User: How does this nanobody sit on its target, a bacterial glyoxalase/fosfomycin resistance/dioxygenase domain-containing protein?

Target: MQSNTYLNFNGDCQAAFKFYEQCLGGKIIAMMSYGESPMAEQAPPEQRDRIMHVHLTVGDMVLMGADFPPEFFEKPQGFNVNLQFDNVEEGERIFNALAGNGTVKMPFQETFWATRWGMLVDKFGTPWMINCNPPA

Starting nanobody: QLQLVESGGGLVQAGGSMRLSCAASGSISYSNMGWHRQAPGKQRELVAAIWFGLTKYDDSVKGRFTISRDNTKNTVYLQMNSLKVEDTAVYYCARNPSKSGESAYWGQGTQVTVSS

Folding the sequences together gives this model.
Amino acid sequence: MQSNTYLNFNGDCQAAFKFYEQCLGGKIIAMMSYGESPMAEQAPPEQRDRIMHVHLTVGDMVLMGADFPPEFFEKPQGFNVNLQFDNVEEGERIFNALAGNGTVKMPFQETFWATRWGMLVDKFGTPWMINCNPPA
Amino acid sequence: QLQLVESGGGLVQAGGSMRLSCAASGSISYSNMGWHRQAPGKQRELVAAIWFGLTKYDDSVKGRFTISRDNTKNTVYLQMNSLKVEDTAVYYCARNPSKSGESAYWGQGTQVTVSS
Repeated sequence: MQSNTYLNFNGDCQAAFKFYEQCLGGKIIAMMSYGESPMAEQAPPEQRDRIMHVHLTVGDMVLMGADFPPEFFEKPQGFNVNLQFDNVEEGERIFNALAGNGTVKMPFQETFWATRWGMLVDKFGTPWMINCNPPA
Repeated sequence: QLQLVESGGGLVQAGGSMRLSCAASGSISYSNMGWHRQAPGKQRELVAAIWFGLTKYDDSVKGRFTISRDNTKNTVYLQMNSLKVEDTAVYYCARNPSKSGESAYWGQGTQVTVSS
């Protein structure tokens, strides 16, 4: 059994996932619009270029996402996508990259459980937590 | 061409129940479907929407109306309970409902009249 985060957007999915690919160094292995899908005949013109499904891999990690119809889209809240690192320098690079034109909620600092830890909301509204493991 | 045909409207006393049906001429399995209503002299407003298993309702009907679908019959339903005089309107089935109504595909509508 695997658990993969599925992120919802209101038209920004493609831009968001290209940004995540750039920040995280992964690869988008699939990106399908509603117009390229079996749903095409049921999609209105303004929905055809929106993303029905995207799949991003970063090593063994997977992120997925889609654009929802506007009336079903809700701003993401009440959770964080947590990225766990052993290397503080890599964690800091990724924290700063994701926070670009976004909001830092908790500065990337030492805590009693982590060498570095921080929280941010990126420019597309996705909430992230970056957590660097303490030394073994 | 997709056709949407509403049925089930009519006259009902306040406090009563009514079920509207919307038969589609083709598959709606992947469609955002919904109901709008328009009372005399008022703008058409979104009442309820369904996409797969997700539902949304206008605050004025929450707890009283239930939207559902039967994909094997290409049909969308609106169960209306505890009806009020202010629910009196023409009810329109729509594919791709939205607040603006832009790009919505409409049926002909069915009149619902709630008497006191």

Expert: Binder Y30, S31 and F52 meet the target's M39 and Q42 patch. Binder N32, A49, W51, L54 and K56 surround target F72, while CDR3 reaches target P44 and E46. Numbering is sequential along each chain. Every structure and outcome here is predicted, with nothing measured.

User: What does N96→R + S98→Q do?

Expert: It scores far below the start, which remains the baseline. Binder N96 rested on target P44 and S98 grazed target E71. The variant has no reliable pose, so crowding by the longer side chains is only a guess.

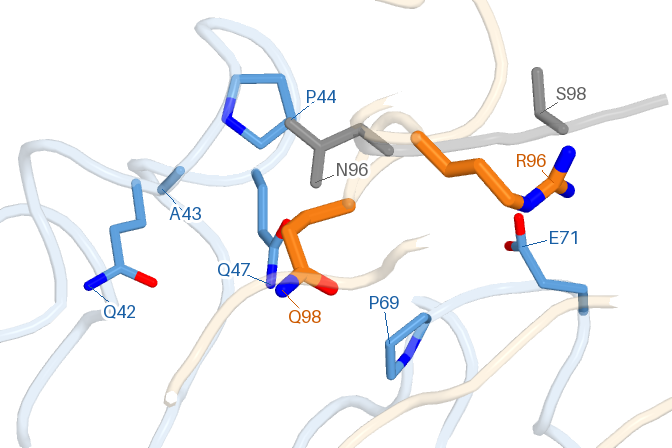
N96→R + S98→Q is laid onto the earlier pose, with old side chains gray, new ones orange, and target residues including P44 and E71 blue. Only one of the repeated predictions is pictured each time, with dashes for its possible hydrogen bonds; only those that persist from model to model count as bonds in the text.

User: And I28→F + W51→G?

Expert: This is expected to hurt. Binder I28 only brushed target Q42, but W51 covered target F68, P69 and F72. Losing that ring is a plausible cause, though the pose is uncertain and neither substitution is isolated.

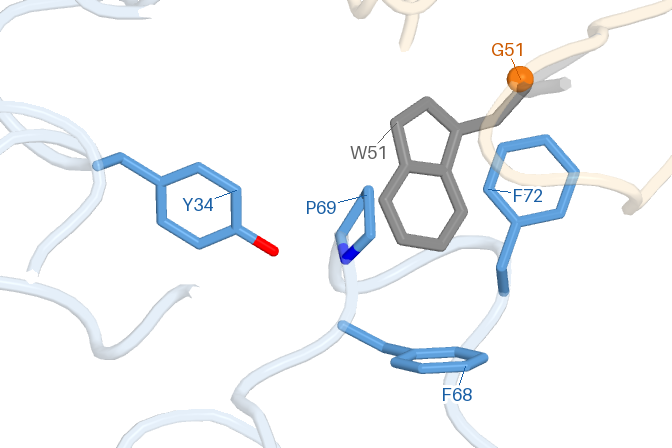
W51→G is overlaid on the earlier pose beside target F68, P69 and F72.

User: What about K56→F + N96→V?

Expert: By the model, it is far less likely to bind. Binder K56 lay against target F72, and N96 against target P44. Greasier replacements might seem suited to those rings, but no dependable pose emerges to explain the drop.

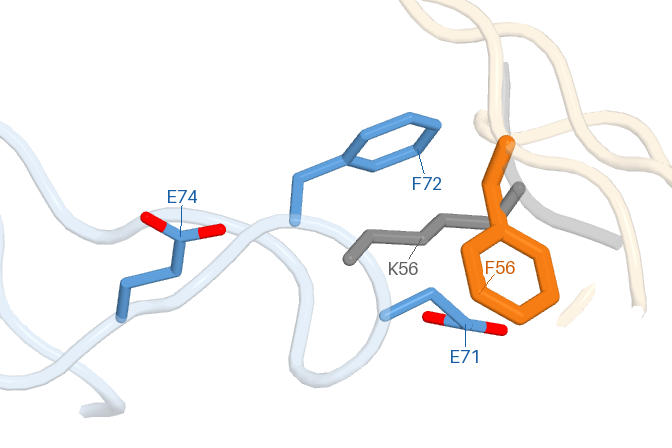
K56→F appears with target E71, F72 and E74.

User: How does S27→Y + W51→T fare?

Expert: It is far inferior by the score. Binder S27 skimmed target Q42, and threonine probably cannot span the aromatic patch that W51 covered. The new contacts are unresolved.

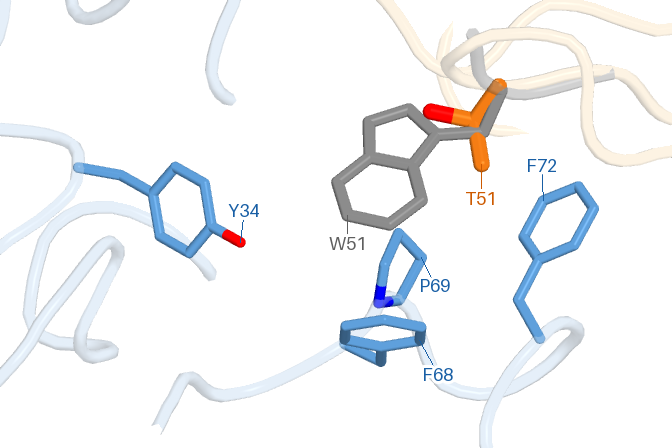
W51→T is placed on the earlier pose near target Y34, F68, P69 and F72.

User: What follows from G101→D + E102→D?

Expert: It scores about level, so the baseline stays. Neither position holds a steady target contact, before or after. Elsewhere, hydrogen bonds form to target Q42 and E46, while binder N96 leaves target P44.

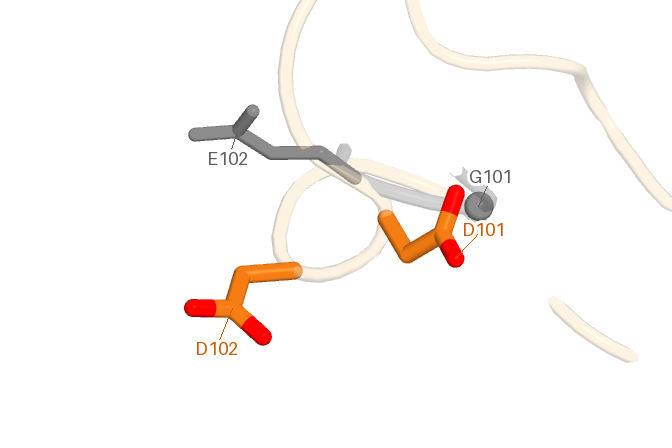
G101→D + E102→D is shown with no target residue close enough to draw.

User: And I50→L + R95→G?

Expert: That is expected to hurt greatly. Binder I50 only grazed target F72, and R95 target E41 and Q42, which explains little. Glycine may loosen the base of CDR3, but the variant cannot be placed reliably.

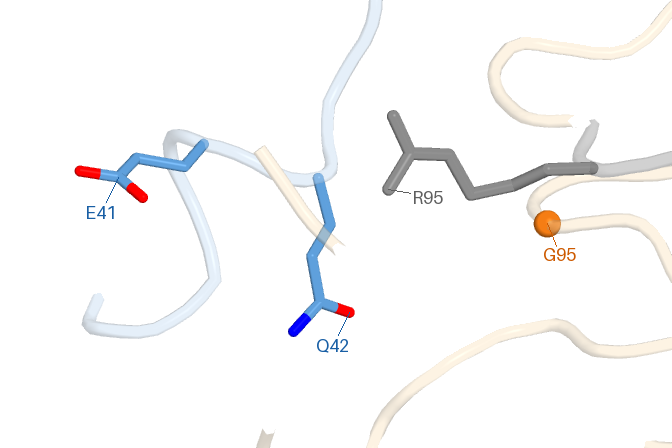
R95→G is shown beside target E41 and Q42.

User: What about N32→S + S98→E?

Expert: This scores above the start and becomes the baseline. The pose shifts: binder S32 keeps the hydrogen bond to target E71 and rests on P69 instead of F72. Binder E98 lies against target E46, Q47 and R50, its backbone bonding to R50, whose positive charge may suit glutamate. Binder Y30 and S31 lose their bonds to target Q42, and Y30's backbone bonds to target Q47. Neither substitution can be credited alone.

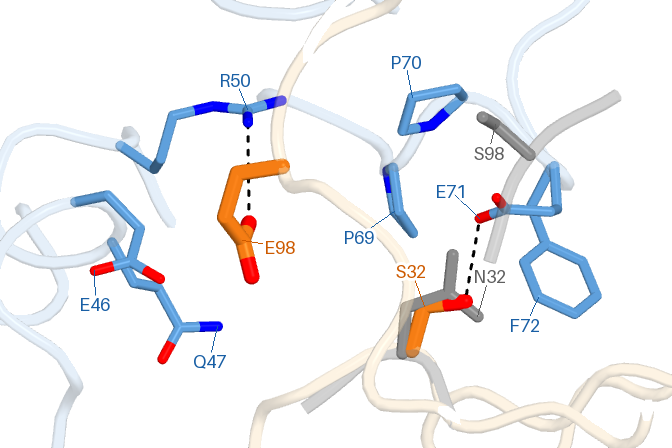
N32→S + S98→E appears near target E46, Q47, R50, P69 and E71, with the old binder laid onto the new pose.

User: How does L54→I + E98→D compare?

Expert: It falls far below the new baseline. Binder I54 still meets target F72, but D98 loses the contact with target E46 and the backbone bond to R50. Aspartate may be too short, although isoleucine could share the blame.

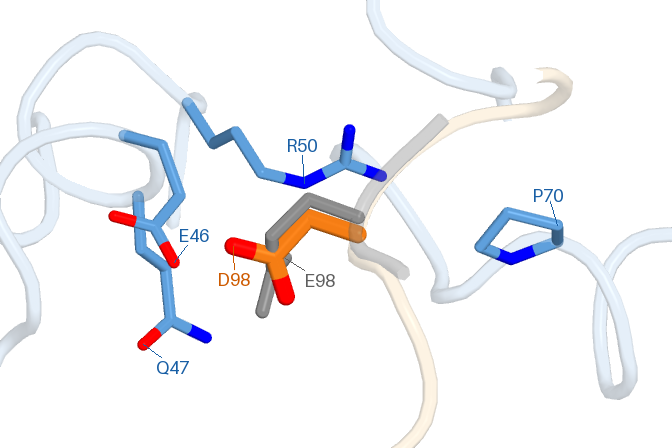
E98→D is drawn with target E46, Q47, R50 and P70.

User: And I50→F + K99→H?

Expert: The model makes it less likely to bind. Binder position 50 still hardly reaches target F72, while H99 hydrogen-bonds to target R50, which lysine only skimmed. These contacts do not explain the decline.

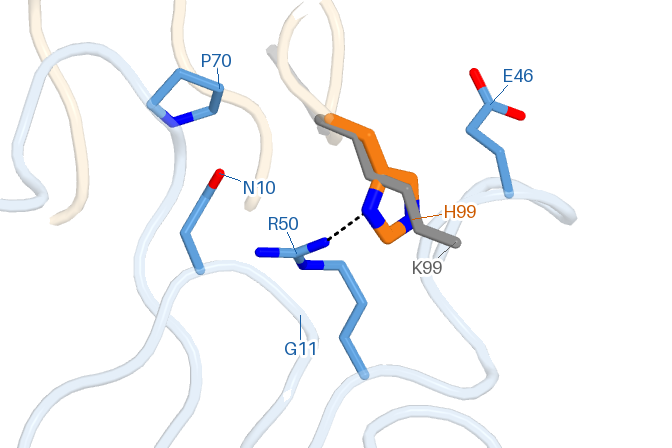
K99→H appears near target N10, R50 and P70.

User: What does S32→I do alone?

Expert: It is inferior by the score. Isoleucine keeps target P69 and adds F72, but loses the hydrogen bond to E71. The pose shifts and binder A49 leaves target E71 and F72, suggesting that the added bulk displaces its neighbours.

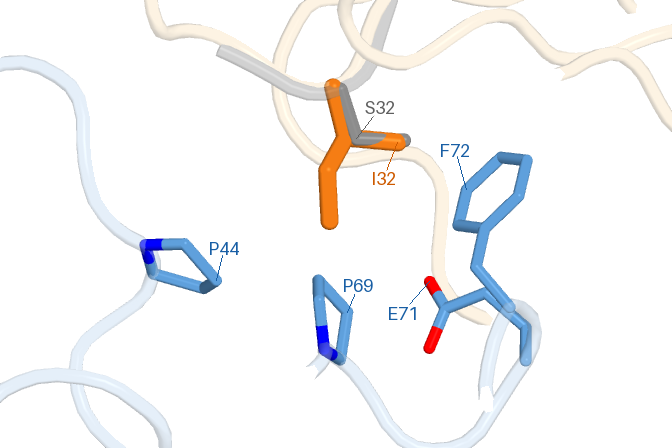
S32→I is shown by target P69, E71 and F72, with the old binder overlaid on the new pose.

User: How about K56→N + K99→Q?

Expert: It scores far below the baseline. Binder K56 lay along target F72 and bonded to E71's backbone, whereas binder K99 made only glancing contacts. Asparagine may lack the reach, though there is no trustworthy pose to check.

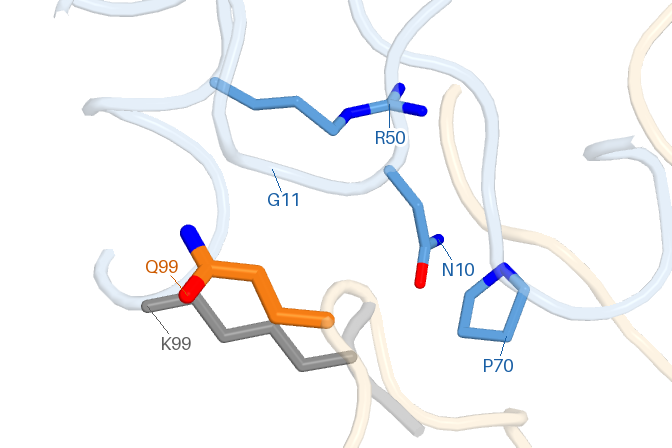
K99→Q is drawn beside target N10, G11, R50 and P70.

User: And S32→L?

Expert: This is far less likely to bind, by the model. Serine fitted against target P69 and E71, while leucine yields no reliable placement. Together with the isoleucine round, this suggests little room for a large hydrophobic side chain.

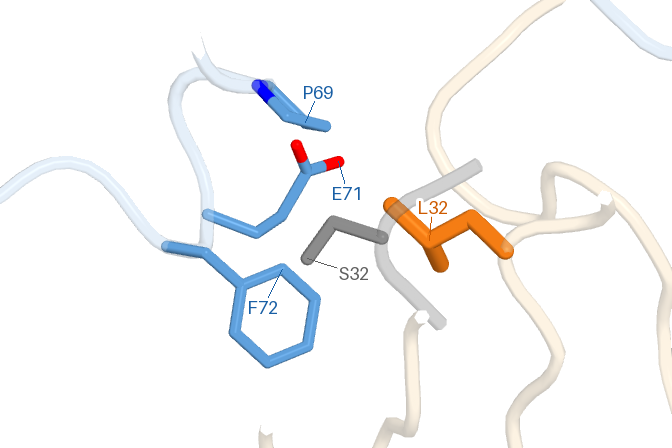
S32→L appears with target P69, E71 and F72.

User: What comes of T55→Y + R95→Y?

Expert: It roughly ties, and the baseline stands. Binder Y95 keeps target P44 but trades arginine's salt bridge with E46 for a hydrogen bond to Q47. Binder position 55 stays marginal to target F72. The pose shifts, and gains may offset losses.

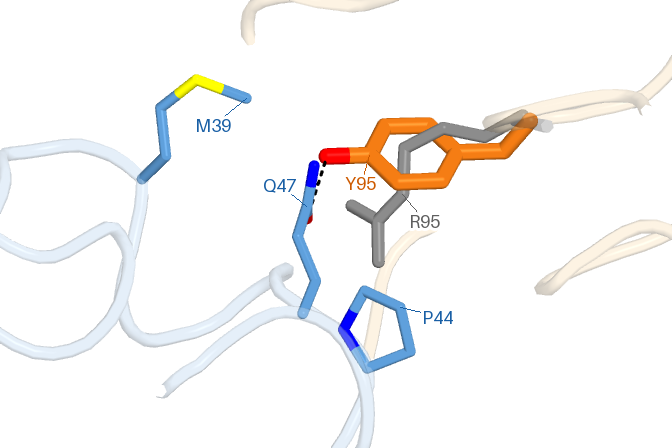
R95→Y is shown near target M39, P44 and Q47, with the old binder set onto the new pose.

User: What about Y30→L?

Expert: It is superior by the score and is carried forward. Leucine keeps the contacts with target Y34 and M39 and the backbone bond to Q47, and adds Q42 and A43. A branched aliphatic side chain seems to nestle here better than a flat ring.

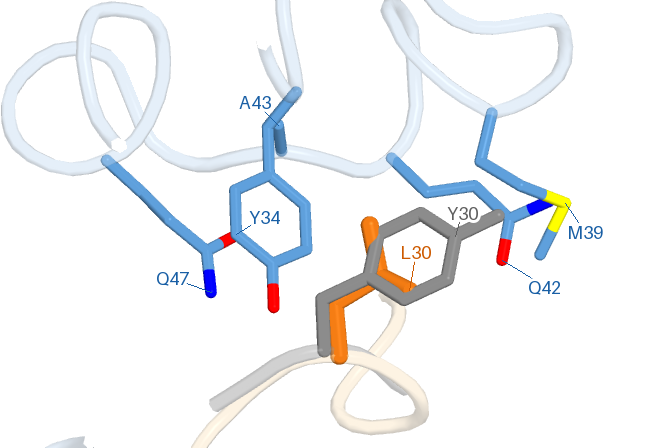
Y30→L is drawn among target Y34, M39, Q42, A43 and Q47.

User: And S27→T + L54→D?

Expert: The pair is expected to hurt. Binder position 27 still hydrogen-bonds to target Q42, and position 54 still touches target F72. The partners are unchanged, but a carboxylate against an aromatic ring may be costly.

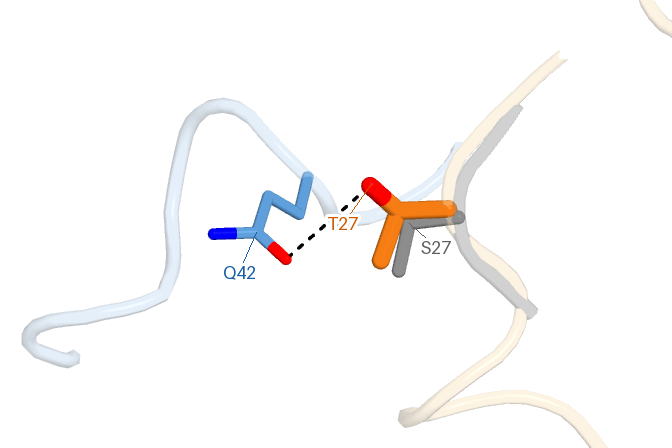
S27→T is shown beside target Q42.

User: How does N96→L + S100→P fare?

Expert: It scores above the baseline and replaces it. Binder L96 rests on target E71 as asparagine did, while P100 settles onto target P70, which serine only brushed. Binder K56 gains a salt bridge with target E71 as S32 loses its hydrogen bond there. Proline may steady the loop, but the two effects cannot be separated.

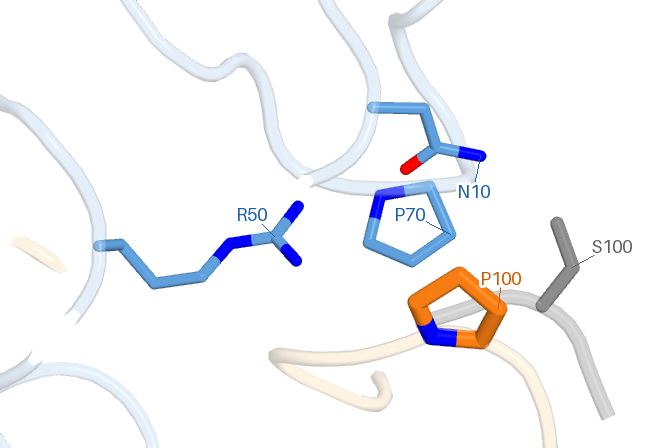
S100→P appears with target N10, R50 and P70.

User: Which design is best overall?

Expert: The one carrying Y30→L + N32→S + N96→L + S98→E + S100→P. It scores far above the start, with moderate confidence in its predicted interface.

Final nanobody: QLQLVESGGGLVQAGGSMRLSCAASGSISLSSMGWHRQAPGKQRELVAAIWFGLTKYDDSVKGRFTISRDNTKNTVYLQMNSLKVEDTAVYYCARLPEKPGESAYWGQGTQVTVSS

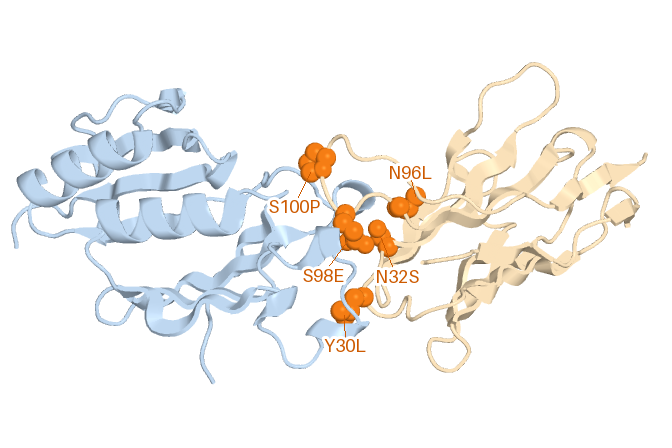
The whole final complex shows the target in pale blue and the binder in pale orange, with side chains that differ from the start as orange spheres.

User: So what does this target want from a binder?

Expert: The predictions favor hydrophobic cover around target F68, P69 and F72, supplied by the binder's large aromatic W51 and nonpolar L54, with a long, positive K56 reaching target E71. They favor leucine at binder position 30, against target M39 and A43, and a small serine at 32.

In CDR3, the favored design pairs binder R95 with target E46, extends E98 toward target Q47 and R50, and sets K99 by target D49. Binder L96 and P100 rest on target E71 and P70. Evidence for these comes only from paired substitutions.

The predictions argue most directly against bulky hydrophobes at binder position 32. Less directly, they disfavor shrinking binder W51, replacing K56, shortening E98, or placing aspartate at 54 or glycine at 95.